Q: The target is a response regulatory domain-containing protein, possibly just one domain of it: MTQASILLVEDEALIRMMLVQMVEELGHTVIAEAASVDDGRSVAQIEGYDLAILDINLDGMSVRPVAEAVRSRGLPFFFLSGYGSSGVPHGFEGTPVLAKPCTLDRLKDTIDAVLPNGKT

The starting binder is a nanobody: QVQLVETGGGLVQPGGSLRLSCTASGFDFRHSMMNWVRQAPGKGLEWLSRIYPNPDAAKYADSVKGRFTISRDNAKNTLYLQMNSLQPDDTAVYFCARGGYIGDIPVGEFDSWGQGTQVTVSS

Here is the predicted structure of the unmutated complex.
Amino acid sequence: MTQASILLVEDEALIRMMLVQMVEELGHTVIAEAASVDDGRSVAQIEGYDLAILDINLDGMSVRPVAEAVRSRGLPFFFLSGYGSSGVPHGFEGTPVLAKPCTLDRLKDTIDAVLPNGKT
Amino acid sequence: QVQLVETGGGLVQPGGSLRLSCTASGFDFRHSMMNWVRQAPGKGLEWLSRIYPNPDAAKYADSVKGRFTISRDNAKNTLYLQMNSLQPDDTAVYFCARGGYIGDIPVGEFDSWGQGTQVTVSS
């Protein structure tokens, strides 16, 4: 089992807490969290994360600036989408999306789908 | 300007092999899900395979499982389909496509695809 350090950007505190628990149950570690676009942009610049999990809608704002920061660093990411949520941000078409709520198995499969074998 | 260009089609005898290529430009290929789809004469579109940003993560339609292998080279922005044990009913135009809604993964429909390459399998 490959352990990864994860950046999680999600504005809803209960959902964020549950996702942290699920990620850790899978053997990974959430090393940074953000609940807003501005905080997300800042934490996207930290060293040491392998993967970002990004909620498409952060309190009515697009996650796009955070996704751009992660992409510019060449790091893997995928989006979370709530029921009835719009599609991915413009310029990120084709990116994997995990619907909320999700099972542990679906979270595992989505992480595995984006996390490369043999990290940088 | 998203562009997808398929190459590698042609005429092959039954039991033969072909390798298709799809060169991508104008988008973030390495972070995108990519697919192969075909259309046989007079038939609808048939999804064949999907590969995720992780090159080791791929899915296949039952009709091609074990005979076709999808792969990608992110450094060259290129998607591949290795087709083995080809039969006449594999005759079709083959397309590469970005994204899509397949099965229970909630992504949009295929939002970009190429013009296709013809594969003809005939004895």

Where do they meet?

A: The site includes the target's loop at E93, G94 and P96, the strand from V97 to A99, and a helix carrying R106, T110, A113 and V114. The nanobody's CDR1 lies against the loop, with D28 forming a salt bridge to target R71 farther out. CDR2 meets the end of the helix, and CDR3 rests against target E93 and G94. All structures here are computed, and every binding outcome comes from scoring their interfaces, not from measurement.

Q: What does M33S/G99Q do to the nanobody?

A: M33 shares a backbone hydrogen bond with target G94 and rests on P96, while binder G99 only grazes G94. The variant scores far below the start, and its placement is too uncertain to read contacts. Serine may give up useful nonpolar packing, or glutamine may not fit where glycine does.

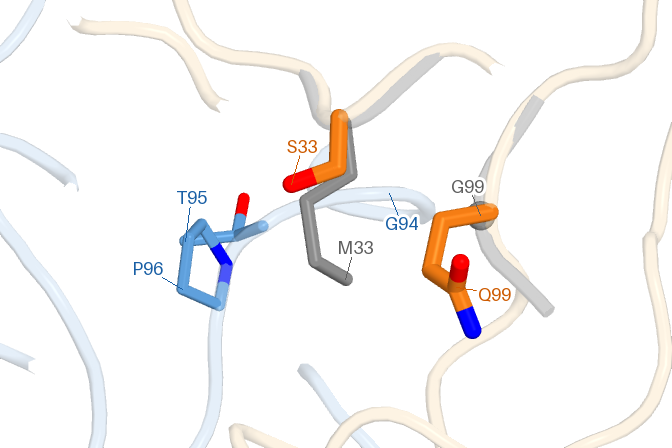
M33S/G99Q overlaid on the earlier pose, with old side chains gray, new ones orange, and target G94, T95 and P96 blue. Throughout, dashed lines are the polar contacts of just the one model drawn; the text follows the consensus of the predictions, so the two can differ.

Q: How about S32T/A57L?

A: S32 lies against target G94, and A57 brushes target D112 and A113. Predicted affinity is much lower, again without a reliable pose, so the start remains the running best. Both changes add bulk, and either might crowd the interface.

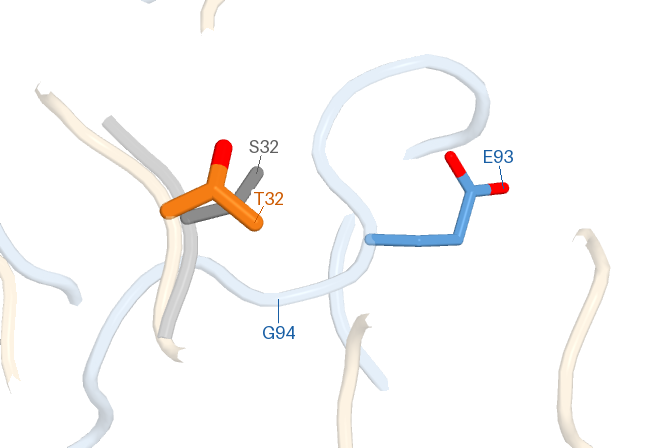
S32T beside target E93 and G94.

Q: What happens with P53L/R98L?

A: P53 sits on target P96 and V114, and R98 on target E93 and G94. The modelled interaction gets stronger, and both changes are carried forward. Yet the leucines make only light contact. The nanobody shifts, bringing Y52 onto target P96 and V114 and A57 onto target D112, while losing D28's salt bridge and a hydrogen bond from H31 to target L75. The gain may come from this reseating, though neither change can be credited alone.

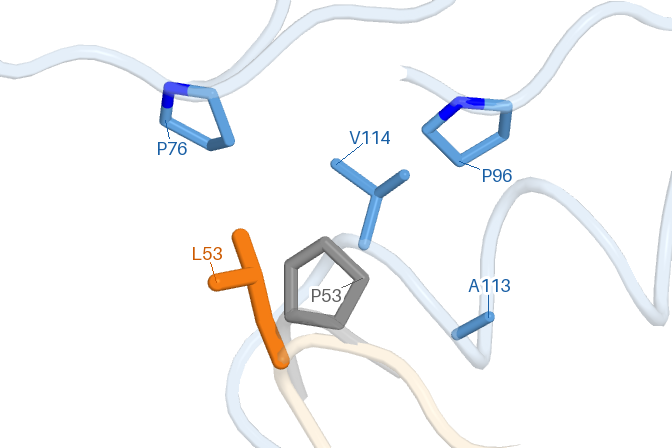
P53L among target P76, P96, A113 and V114.

Q: And M33L/Y101L on that design?

A: M33 still meets target G94 and P96, and Y101 covers V97 and A99 on the target strand. Predicted binding is reduced. L33 keeps methionine's contacts, but L101 reaches only V97. Poorer coverage of the strand is a plausible cause, although the step doesn't separate the two changes.

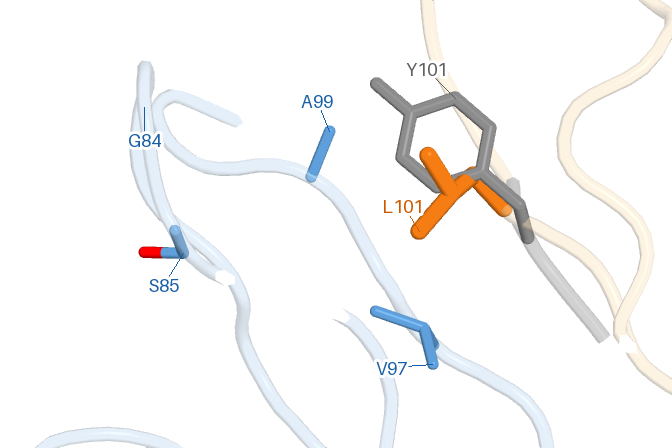
Y101L near target G84, S85, V97 and A99.

Q: What does S32T do by itself?

A: The serine rests against target G94, and replacing it is computed to be unfavorable. Threonine touches the same residue, so the contacts don't explain the drop. Its branched side chain may suit this spot less well.

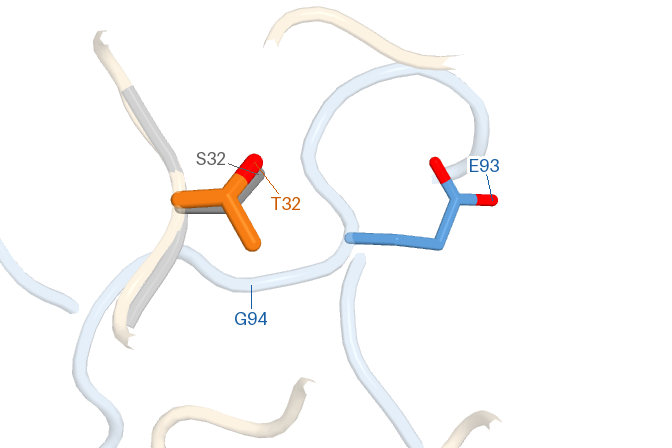
S32T next to target E93 and G94.

Q: What about L53G?

A: L53 only skims target P76, A113 and V114. The glycine variant scores below the running best, despite new hydrogen bonds from its backbone to target A113 and from S32 to the backbone of target E93. Glycine's flexibility may cost more than those bonds return, and leucine stays.

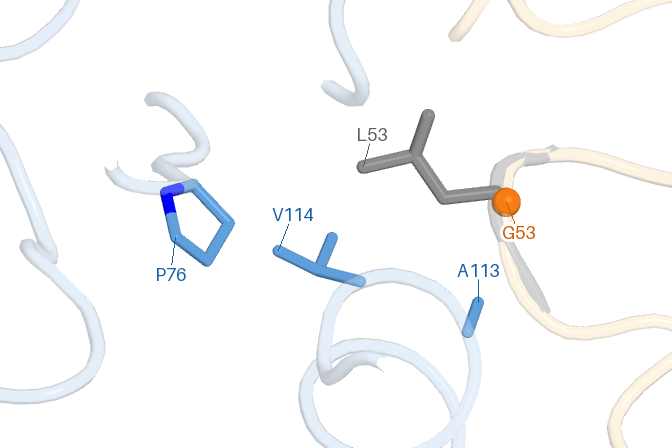
L53G with target P76, A113 and V114.

Q: How does E109L/D111Y fare?

A: Binder E109 has no consistent partner, and binder D111 lies against target E93. Predicted affinity is lower. L109 finds no partner either, while Y111 touches target V88 as well as E93. The contacts offer no clear reason for the loss.

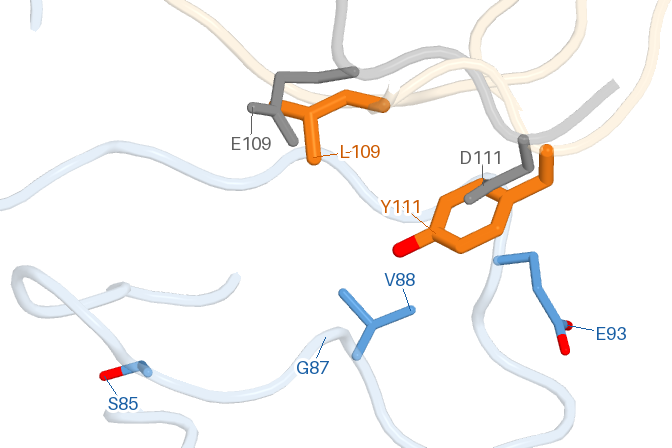
E109L/D111Y near target S85, G87, V88 and E93.

Q: What comes of H31Y/Y101W?

A: H31 now just grazes target G94, and Y101 covers target V97 and A99. Predicted binding is improved, and both changes enter the running best. Y31 makes no lasting contact, whereas W101 keeps tyrosine's partners and adds target S81, G82 and Y83. Binder N54, I102 and I105 also gain contacts with target L115, R106 and A99, respectively. Tryptophan's broader ring is a plausible contributor, but it isn't tested apart from H31Y.

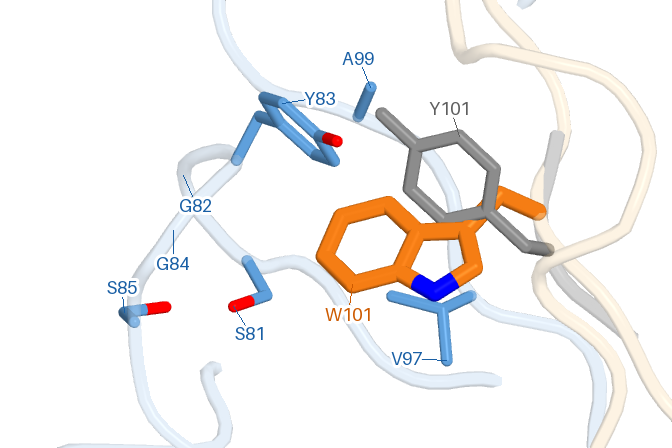
Y101W with target S81 through S85, V97 and A99.

Q: And Y52R/P106E?

A: Y52 nestles against target P96, A113 and V114 and hydrogen-bonds to the backbone of F77. Binder P106 rests on target Y83. The modelled interaction gets much weaker, and no dependable pose emerges. Both changes put charge where a ring meets largely nonpolar surface, which is probably costly.

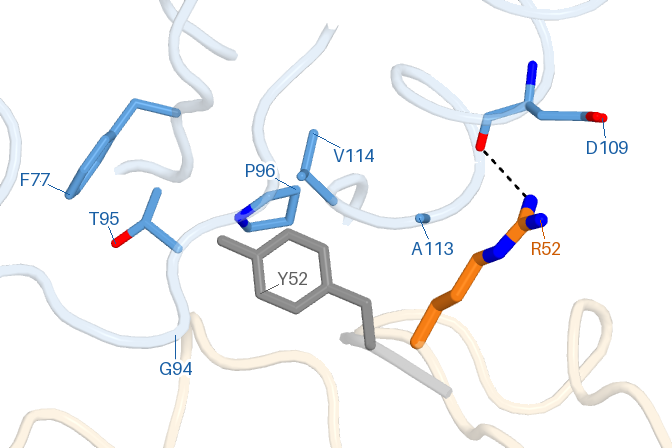
Y52R among target residues including F77, P96, A113 and V114.

Q: What about Y52D/L98V?

A: Y52 has those same partners, and binder L98 lies along target E93 and G94. This pair scores far below the running best and cannot be placed with confidence. Aspartate is short and charged, likely a poor match for the nonpolar patch. Both steps at position 52 fit that reading, though each carries a second change.

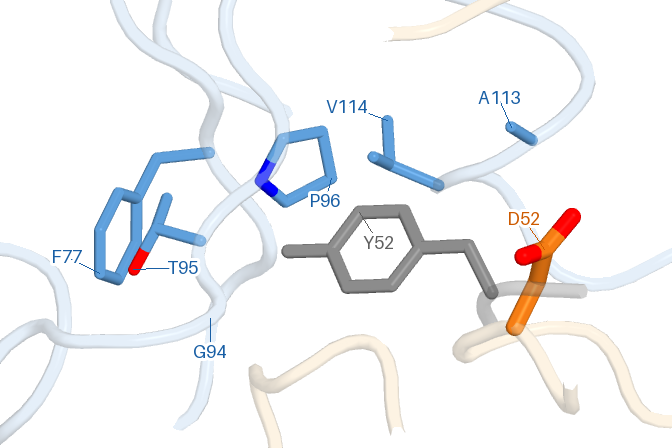
Y52D with target residues including F77, P96, A113 and V114.

Q: What does I102F/P106G do?

A: I102 pairs its backbone with target V97 and A99, and its side chain meets target L98, R106 and T110. Binder P106 touches target Y83. The step is computed to be strongly unfavorable. F102 lies instead on target P96, T110 and A113 and loses the A99 bond, while binder positions 101, 105 and 106 all let go of Y83. The larger ring may not fit isoleucine's niche, and glycine may loosen the loop.

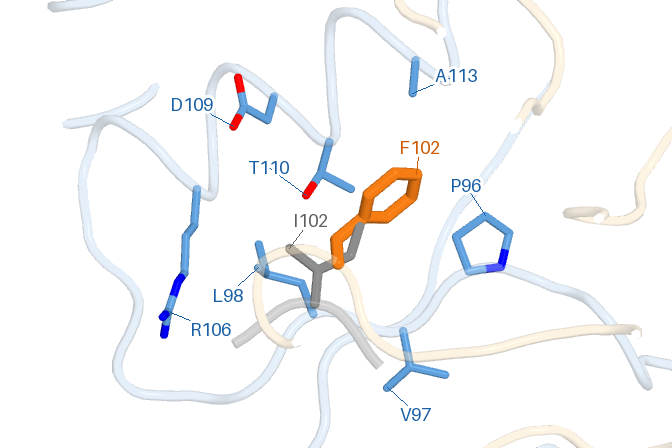
I102F near target P96, V97, L98, R106, T110 and A113.

Q: How does A57G turn out?

A: A57 leans on target D112. Without its methyl group, predicted affinity is lower. G57 only brushes D112 and A113, and binder I102 loses target R106, although L53 gains target P76. Alanine probably supplies a little packing and steadies CDR2.

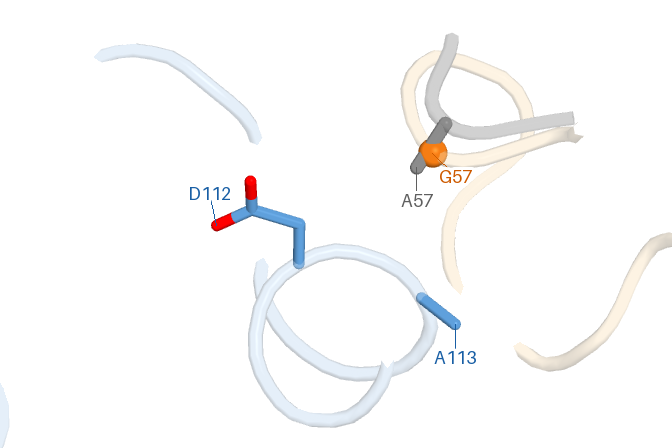
A57G beside target D112 and A113.

Q: And L98I/I105A?

A: Binder L98 contacts target E93 and G94, and I105 spans target Y83 and A99. Predicted binding is greatly reduced. I98 hardly reaches its partners, A105 has none, and binder I102 and E109 lose target R106 and Y83, respectively. CDR3 seems to lose support at several points, and either change could be responsible.

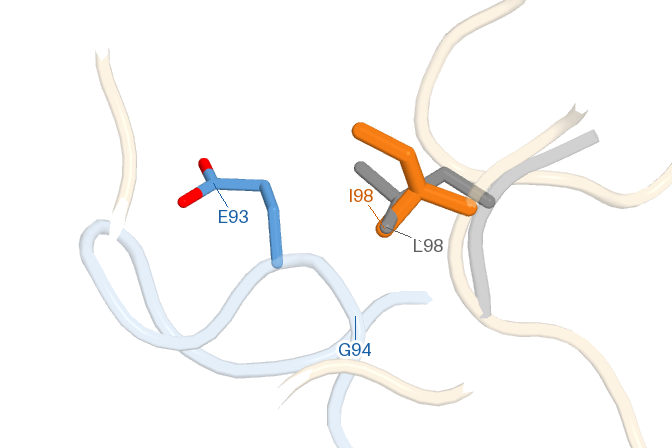
L98I alongside target E93 and G94.

Q: What happens with L98R?

A: This returns the starting residue to a position where leucine rests on target E93 and G94. The variant scores above the running best and replaces it. Arginine keeps both partners, and its positive charge may suit the acidic E93, though no salt bridge appears. Binder E109 gains hydrogen bonds to target S85, and W101 gains target G84 while losing S81. Y52's bond to target F77 and N54's contact with target L115 also go. In hindsight, R98L may have contributed nothing to the earlier gain.

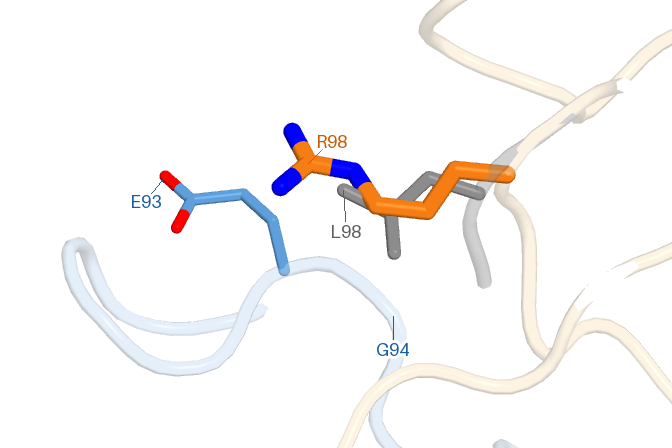
L98R against target E93 and G94.

Q: What about W101Y/E109Y?

A: W101 covers target G84, V97 and A99, and E109 hydrogen-bonds with target S85 through both backbone and side chain. Predicted affinity is far lower. Y101 keeps only V97 and A99, Y109 has no stable contact, and binder I102 loses target R106. Releasing the target's G84 and S85 loop is a likely cost, to which both changes may contribute.

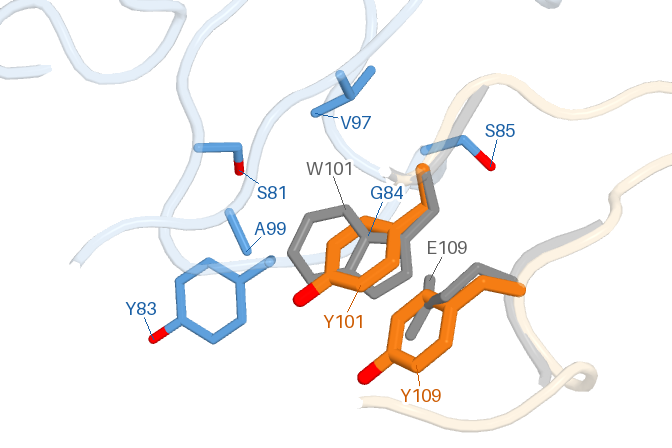
W101Y/E109Y with target S81, Y83, G84, S85, V97 and A99.

Q: How does M33Y fare?

A: M33 has its backbone bond to target G94 and its side chain on P96. With tyrosine, the modelled interaction gets much weaker. Both local contacts survive, and CDR1 gains others, including D28's salt bridge to target R71. However, binder E109 loses hydrogen bonds to target S85, and I102 leaves target R106. The bulkier ring may tip the nanobody toward CDR1 at the expense of CDR3.

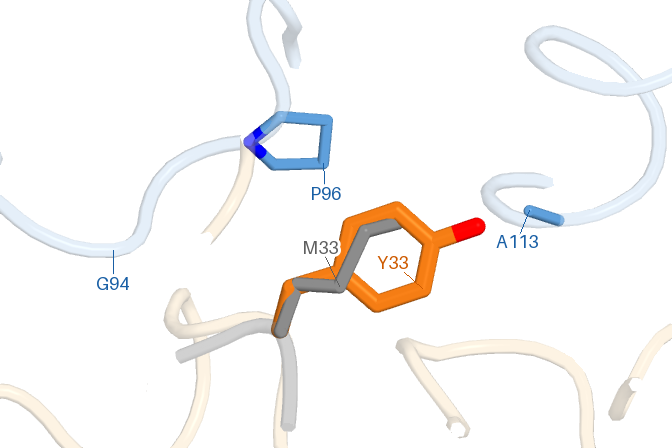
M33Y near target G94, P96 and A113.

Q: What does W101Y/I102Y do?

A: W101 lies over target G84, V97 and A99, while I102 pairs with the strand and meets target L98, R106 and T110. The combination is computed to be highly unfavorable. Y101 retains only V97. Y102, like phenylalanine there, moves onto target P96, T110 and A113 and loses the A99 bond. CDR1 again gains target R71, while binder G100 loses its backbone bond to target V97 and K59 leaves target D109. An aromatic at 102 may disturb the strand pairing, though neither example isolates it.

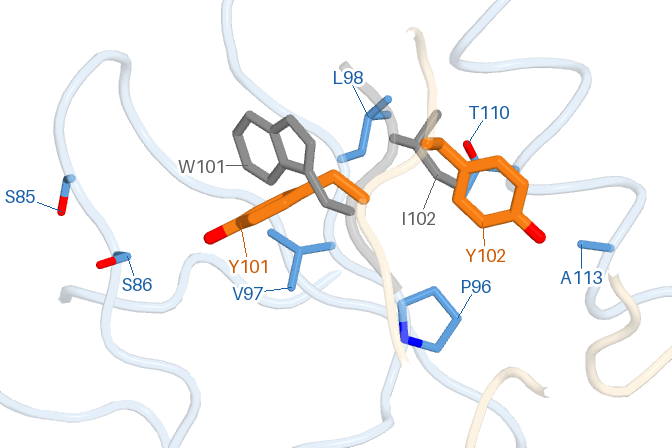
W101Y/I102Y near target S85, P96, V97, L98, T110 and A113.

Q: And D56E?

A: D56 makes only faint contact with target N117. Predicted binding is essentially unchanged, so aspartate stays. The longer glutamate rests against N117 and hydrogen-bonds to it, but such a bond at the interface's edge may do little more than replace one to water.

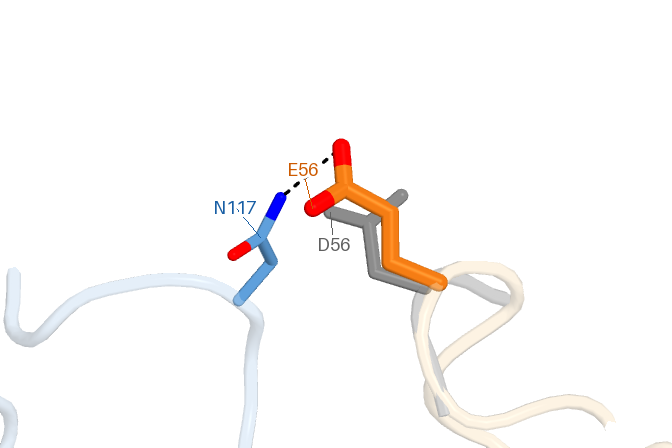
D56E beside target N117.

Q: Which design is best overall?

A: The one carrying H31Y/P53L/Y101W, with R98 restored. It scores far above the start, and its interface is predicted with confidence.

Its sequence is: QVQLVETGGGLVQPGGSLRLSCTASGFDFRYSMMNWVRQAPGKGLEWLSRIYLNPDAAKYADSVKGRFTISRDNAKNTLYLQMNSLQPDDTAVYFCARGGWIGDIPVGEFDSWGQGTQVTVSS

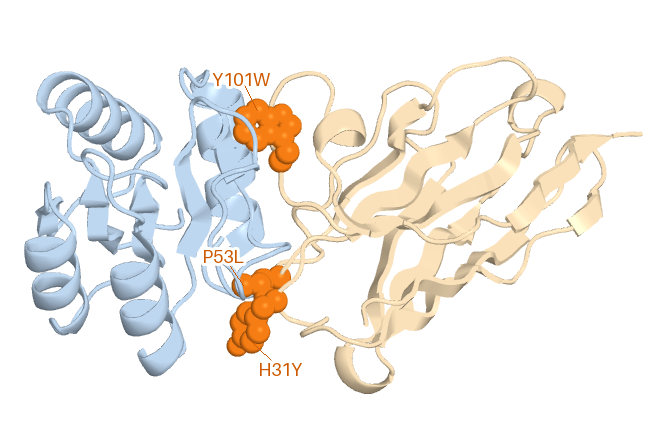
The whole final complex, with the target pale blue, the binder pale orange, and side chains that differ from the start as orange spheres.

Q: What does this target want from a binder?

A: The predictions favor a CDR3 that pairs with the target's V97 to A99 strand through the backbones of G100 and I102. Around that pairing they favor a broad tryptophan at 101 and a compact isoleucine at 102, with arginine at 98 beside target E93. Polar contacts flank this core: binder E109 bonds to target S85, and binder D104 and K59 form salt bridges with target R106 and D109, respectively.

On the target's nonpolar P96, A113 and V114 patch, the favored binder has methionine at 33, tyrosine at 52 and leucine at 53. Its N54 hydrogen-bonds to the end of the helix, and its small S32 and A57 are best retained.

The predictions argue against glycine at binder positions 53 or 57, threonine at 32 and tyrosine at 33. Less directly, because the evidence comes from paired changes, they disfavor charge at 52, aromatics at 102 and smaller residues at 101, 105 or 106. Extra contacts at the rim are not expected to make up for a loosened CDR3.